User: My target is small, acid-soluble spore protein I from Bacillales: MDLDLRKAVIHNVKEDTQDQLKDTIVDAIQRGEEKMLPGLGVLFEVIWNHADTQEQKMMLETLEQGLSQA

My starting antibody Fv is: VH: QITLKESGPTLVKPTQTLTLTCTFSGFEPETLFTEDSWIRQPPGKALEWLALISFTRVTKNNPSLKSRLTVTKDTSKNQVVLTMTNMDPVDTATYYCARSEGLKILGYWGQGTLVTVSS VL: DIQMTQSPSSLSTSVGDRVTITCRASQGIDDYLAWYQQKPGKAPKLLIYEASILQSGVASRFSGSGSGTDFTFTISSLQPEDVATYFCQQSDSLPLTFGQGTKLEIK

How does it sit on the target?

Advisor: With each chain numbered sequentially, heavy-chain Phe33 and Leu103 lie against the target helix carrying Ala8 and Asn12, while CDR-H2 reaches target residues from Glu15 to Met36. The light chain meets target Lys7, His11 and Lys14, pairing both lysines with acidic side chains. All structures and binding changes here are predictions, with nothing measured.

User: What happens with heavy-chain I105F + light-chain S93H?

Advisor: Predicted affinity is about the same, so the start remains the current lead. Light-chain His93 packs against and hydrogen-bonds to target Glu15, which serine only grazes, and heavy-chain Lys104 gains contact with target His11. However, heavy-chain Phe105 loses most of isoleucine's contact with target Met1, so the effects may cancel.

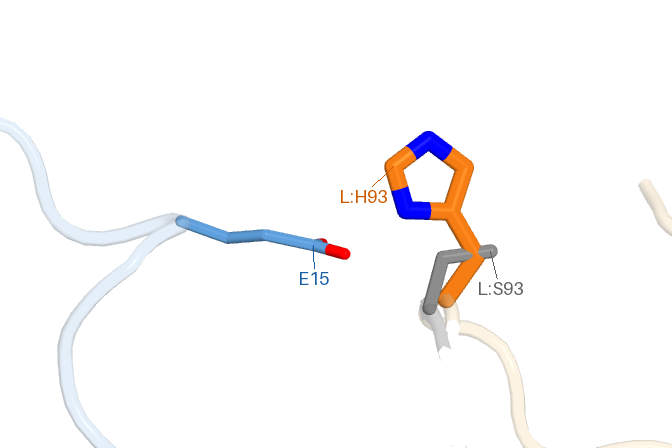
Light-chain S93H beside target Glu15, with the old side chain gray, the new one orange and the target blue. Each close-up shows one of several predicted models, with close polar atoms joined by dashes; a bond that most other predictions lack is treated as absent in the text.

User: And heavy-chain K60Y + light-chain D31L?

Advisor: This variant ranks lower and is dropped. In the current lead, heavy-chain Lys60 forms a salt bridge with target Asp16 and hydrogen bonds with Glu15 and Gln20, while light-chain Asp31 pairs with target Lys7. The variant cannot be placed reliably, so lost charge pairing is only a plausible cause.

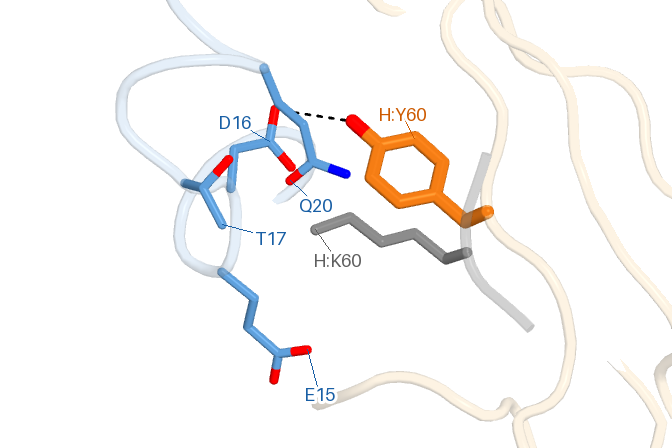
Heavy-chain K60Y with target Glu15, Asp16, Thr17 and Gln20.

User: What about heavy-chain F33I?

Advisor: It is expected to enhance affinity and becomes the current lead. Both CDR-H1 residues rest on target Leu5, Ala8 and Val9, with a backbone hydrogen bond to Asn12. The unchanged contacts do not explain the gain, though a smaller, branched side chain may fit this nonpolar patch better.

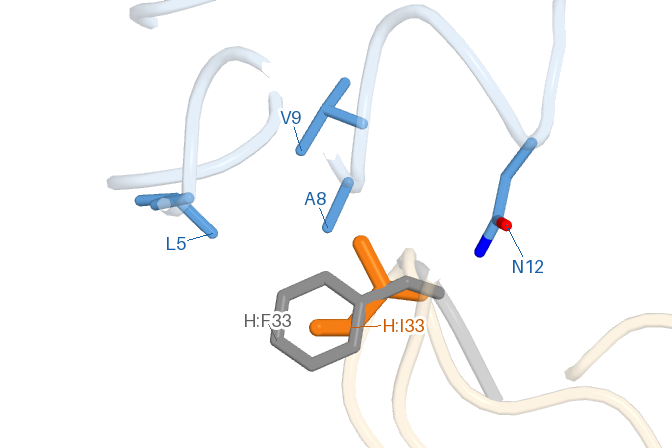
Heavy-chain F33I with target Leu5, Ala8, Val9 and Asn12.

User: How does light-chain Y32T fare?

Advisor: Predicted affinity decreases, so tyrosine stays. Its ring in CDR-L1 lies against target Lys7 and His11, whereas threonine makes no lasting contact, probably because it is too short.

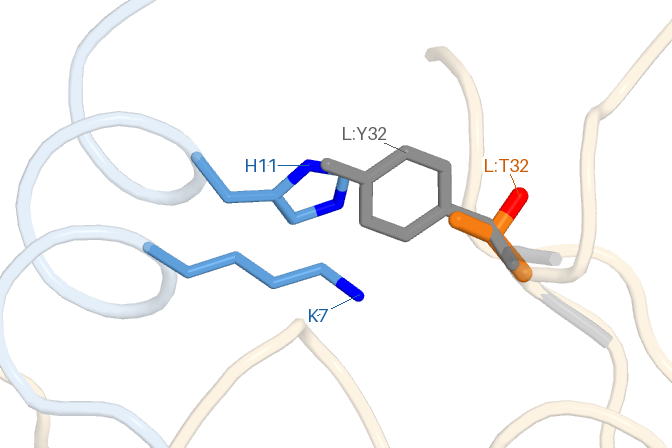
Light-chain Y32T with target Lys7 and His11.

User: What does heavy-chain E101V do?

Advisor: The ranking hardly moves, and the edit is not kept. This CDR-H3 position seems peripheral: glutamate skims target Leu3, and valine skims Met1 and Leu3. Heavy-chain Ile33 also loses contact with target Leu5.

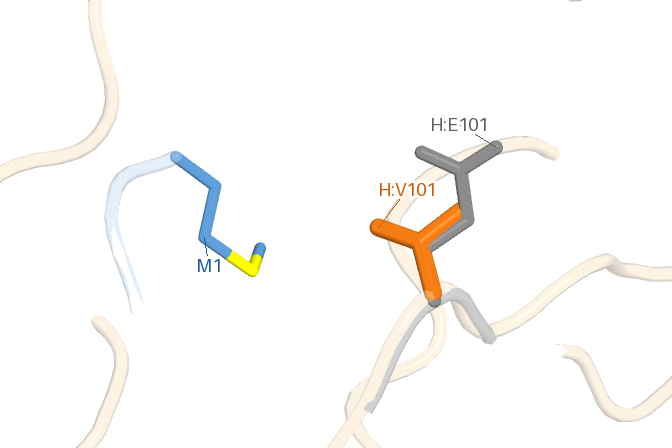
Heavy-chain E101V near target Met1.

User: And heavy-chain K104G + light-chain I53K?

Advisor: The variant ranks about level with the current lead, which stands. Glycine removes heavy-chain Lys104's hydrogen bond to the target Asn12 backbone, and light-chain Lys53 only brushes target Asp2, where isoleucine has no stable contact. Elsewhere, heavy-chain Lys60 loses its hydrogen bonds to target Glu15 and Gln20, while light-chain Ser56 gains one to target Met1, perhaps compensating.

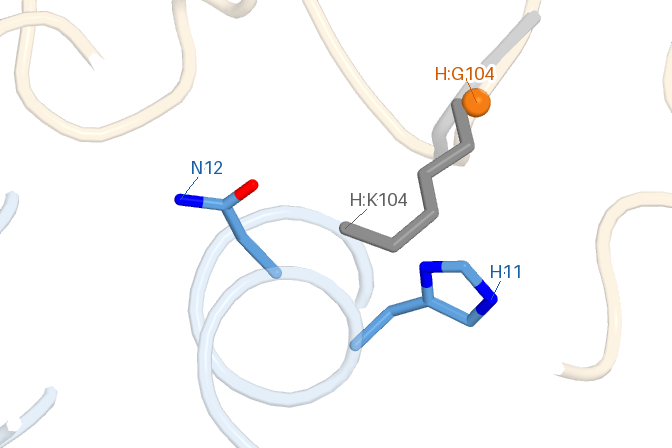
Heavy-chain K104G with target His11 and Asn12.

User: What about heavy-chain E35Y + light-chain Y32R?

Advisor: By the model, this variant is less likely to bind, and it is set aside. The edits replace heavy-chain Glu35, against target Asn12, and the light-chain ring against target Lys7 and His11. No dependable pose emerges, so crowding by tyrosine or repulsion between arginine and the target's lysines remains conjecture.

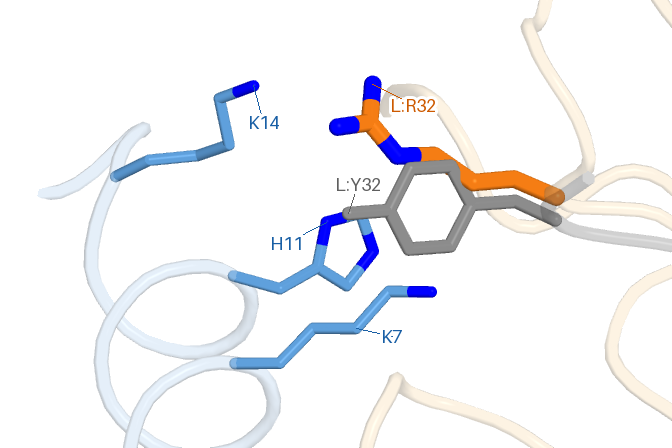
Light-chain Y32R with target Lys7, His11 and Lys14.

User: How about heavy-chain E35Q + V58D?

Advisor: Predicted affinity increases, making this the current lead. Heavy-chain Gln35 still touches target Asn12 and adds a hydrogen bond to its backbone, which an amide can donate and a carboxylate cannot. Heavy-chain Asp58 keeps valine's contact with target Gln20 but also meets the like-charged Asp23.

Heavy-chain Glu28 and Glu30 gain salt bridges to target Lys35 and Arg31, while heavy-chain Thr56 loses its hydrogen bond to target Thr24. Neither edit can be credited alone.

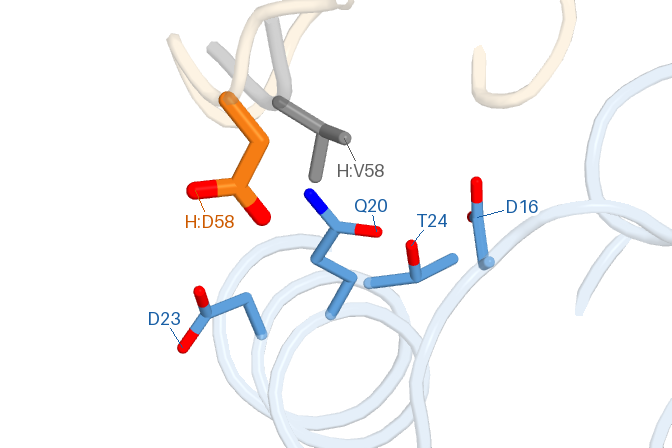
Heavy-chain V58D with target Asp16, Gln20, Asp23 and Thr24.

User: What follows from heavy-chain F55N?

Advisor: It is expected to reduce affinity and is not adopted. The CDR-H2 phenylalanine covers target Thr24, Asp27, Ala28, Arg31 and Met36, whereas asparagine retains only the backbone hydrogen bond to Arg31. The salt bridges from heavy-chain Glu28 and Glu30 also disappear. A polar amide may suit this partly nonpolar surface poorly.

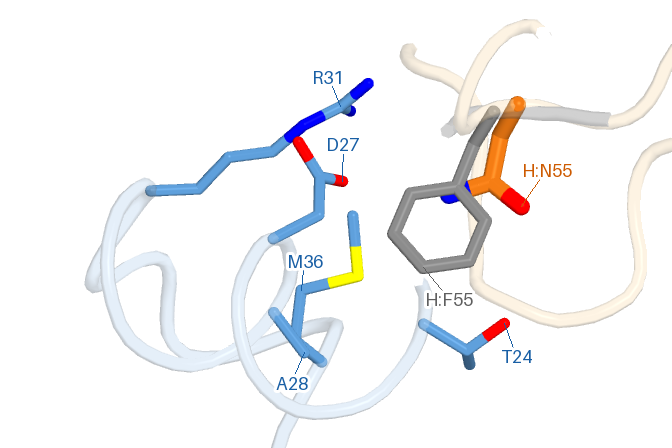
Heavy-chain F55N with target Thr24, Asp27, Ala28, Arg31 and Met36.

User: And heavy-chain F55A + D58V?

Advisor: This pair ranks higher and becomes the current lead. Like asparagine, heavy-chain Ala55 keeps only the backbone bond to target Arg31, and the same salt bridges vanish. Restored heavy-chain Val58 touches target Gln20 without placing a negative charge beside Asp23.

Heavy-chain Thr56 regains its bond to target Thr24, and heavy-chain Leu32 and Lys60 gain contact with target Met36 and Asp16. Relieved repulsion may outweigh the missing ring, or alanine may let the loop settle better; the pair does not separate these.

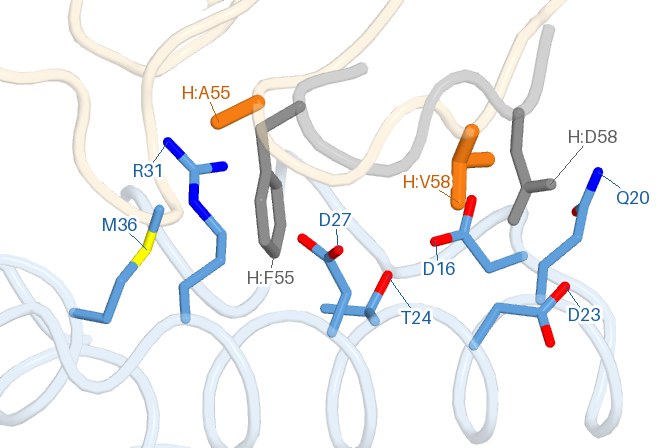
Heavy-chain F55A + D58V with target residues including Gln20, Asp23, Arg31 and Met36.

User: What about light-chain Y32T + E50S?

Advisor: Modelled affinity decreases, and neither edit is kept. Light-chain Tyr32's packing against target Lys7 and His11 goes, as does light-chain Glu50's salt bridge to that lysine. Neither small replacement holds a contact, which probably leaves target Lys7 poorly supported.

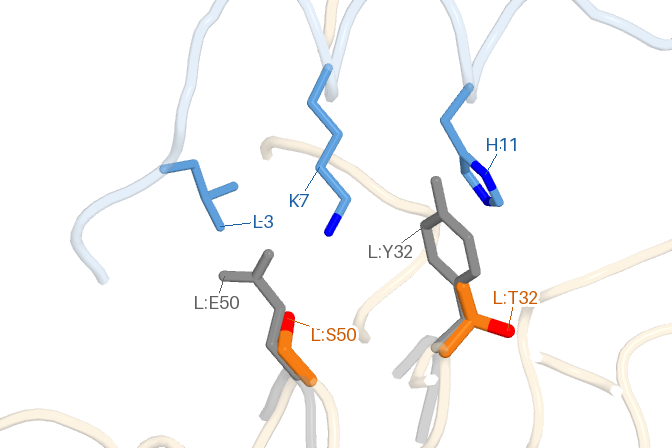
Light-chain Y32T + E50S with target Leu3, Lys7 and His11.

User: How does heavy-chain L32G + L103A compare?

Advisor: It ranks far lower, so both leucines stay. Heavy-chain Leu32 sits against target Met36, Gly39 and Leu40, while glycine merely grazes Lys35 and Met36. Heavy-chain Ala103 keeps contact with target His11 and the backbone bond to Asn12, but loses Leu3, Lys7 and Ala8. Stripping both hydrophobic patches likely explains the large drop, though each edit's share is unknown.

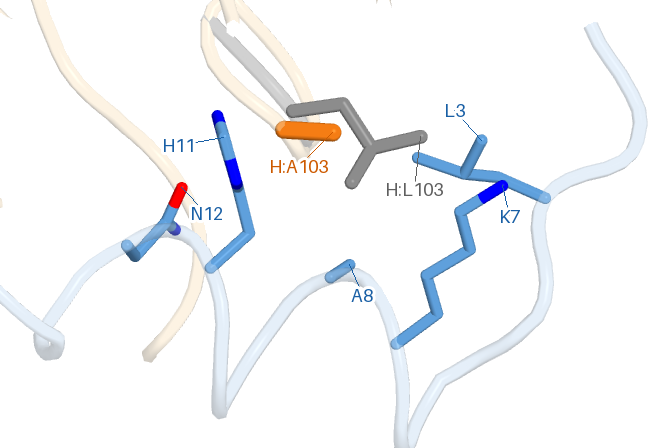
Heavy-chain L103A with target Leu3, Lys7, Ala8, His11 and Asn12.

User: And light-chain D92E?

Advisor: Predicted affinity is essentially unchanged, and aspartate stays. Either acid in CDR-L3 makes a salt bridge and a backbone hydrogen bond with target Lys14, whose flexible side chain presumably accommodates the extra length.

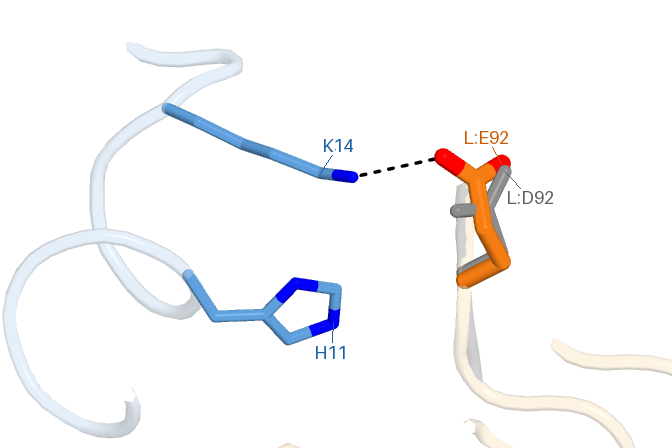
Light-chain D92E with target His11 and Lys14.

User: What does heavy-chain I33V + T34S do?

Advisor: It ranks about the same and is not carried forward. Heavy-chain Val33 preserves isoleucine's contacts with target Ala8, Val9 and Asn12, while heavy-chain Ser34 loses only threonine's faint touch on that asparagine. Heavy-chain Glu28 gains a salt bridge to target Lys35, without evident benefit.

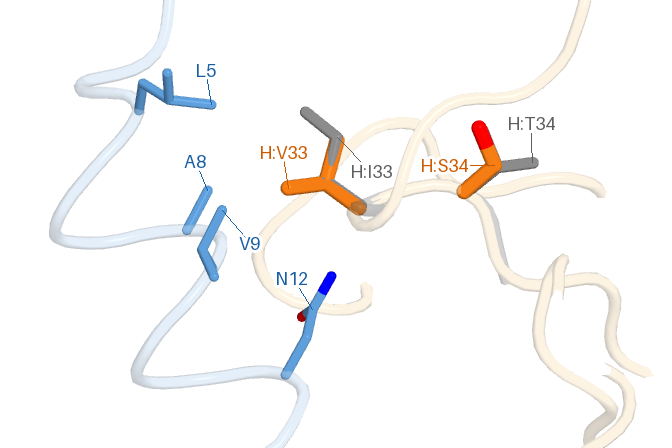
Heavy-chain I33V + T34S with target Leu5, Ala8, Val9 and Asn12.

User: How about heavy-chain L103I + light-chain S91E?

Advisor: The model makes this variant less likely to bind, so the current lead holds. Heavy-chain Ile103 keeps leucine's contacts except target Leu3. Light-chain Glu91 keeps serine's backbone bond to target His11 but adds a charge with no salt bridge. Heavy-chain Leu32 trades target Leu40 for Thr24, and heavy-chain Gln35 loses its bond to target Asn12, suggesting a wider shift that either edit could cause.

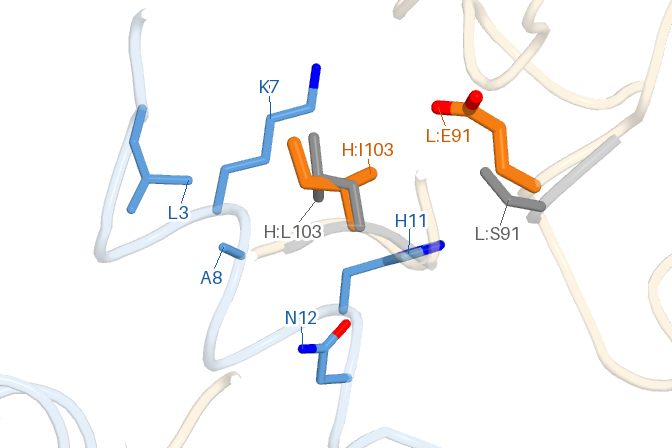
Heavy-chain L103I + light-chain S91E with target Leu3, Lys7, Ala8, His11 and Asn12.

User: And light-chain D31Q + Y32R?

Advisor: These edits are expected to reduce affinity and are left out. Light-chain Gln31 loses aspartate's salt bridge to target Lys7. Light-chain Arg32 still touches target His11, but gives up Lys7 and sits near the positive Lys14. A more positive loop seems ill-suited to these lysines.

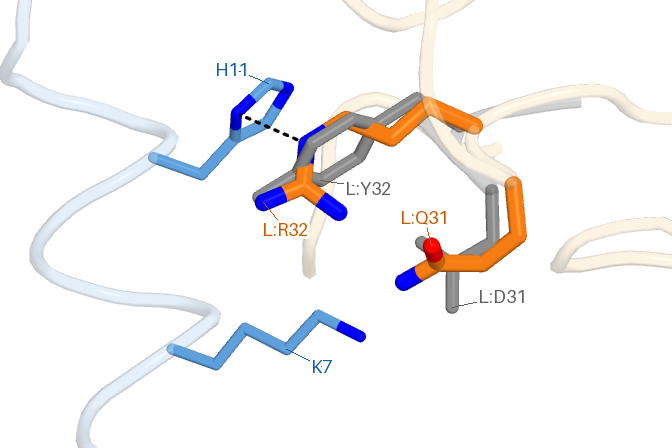
Light-chain D31Q + Y32R with target Lys7 and His11.

User: What about heavy-chain T31S + K104G?

Advisor: Little changes in predicted affinity, so the current lead stays. Heavy-chain Ser31 touches target Lys35 as threonine does. Heavy-chain Gly104 loses lysine's hydrogen bonds to the target His11 and Asn12 backbone, and heavy-chain Gln35 and Leu103 lose theirs to target Asn12. Heavy-chain Ile105 gains contact with target Leu3, but the contacts do not readily explain this tolerance.

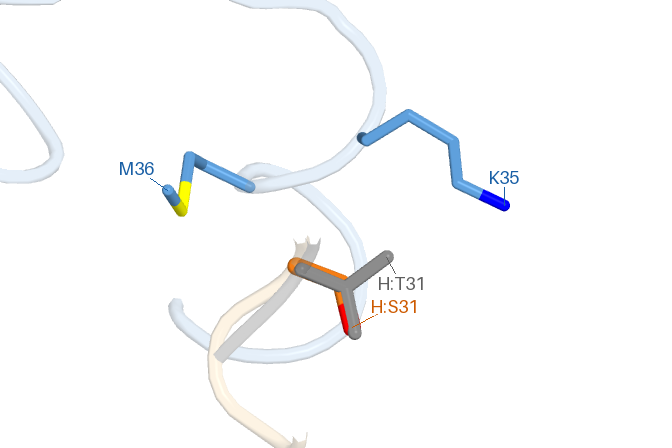
Heavy-chain T31S with target Lys35 and Met36.

User: Which design ranks highest overall?

Advisor: It is the one carrying heavy-chain F33I + E35Q + A at position 55, that is, F55A, with heavy-chain Val58 restored. It ranks far higher than the start, and its predicted interface is moderately confident.

Its sequence is: VH: QITLKESGPTLVKPTQTLTLTCTFSGFEPETLITQDSWIRQPPGKALEWLALISATRVTKNNPSLKSRLTVTKDTSKNQVVLTMTNMDPVDTATYYCARSEGLKILGYWGQGTLVTVSS VL: DIQMTQSPSSLSTSVGDRVTITCRASQGIDDYLAWYQQKPGKAPKLLIYEASILQSGVASRFSGSGSGTDFTFTISSLQPEDVATYFCQQSDSLPLTFGQGTKLEIK

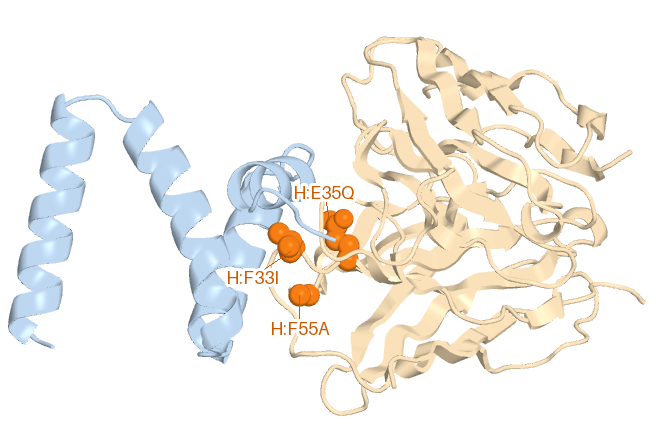
The final complex, with the target pale blue, the binder pale orange and side chains that differ from the start as orange spheres.

User: What does this target want from a binder?

Advisor: The predictions favor aliphatic side chains on its nonpolar patches: heavy-chain Leu32 against target Met36 and Leu40, heavy-chain Leu103 against target Leu3 and Ala8, and isoleucine or perhaps valine at heavy-chain 33. They also favor light-chain Tyr32 across target Lys7 and His11.

Around these, they favor complementary charges: acids at light-chain 31, 50 and 92 for target Lys7 and Lys14, and heavy-chain Lys60 for target Asp16. Heavy-chain Gln35, Ala55 and Val58 rank well together, although much of this evidence comes from paired edits. Heavy-chain 101 and 104 appear tolerant.

By the model, avoid shrinking both leucines, replacing the light-chain Tyr32 ring, removing those salt bridges or placing asparagine at heavy-chain 55. More tentatively, avoid positive charge near target Lys14 and negative charge near target Asp23.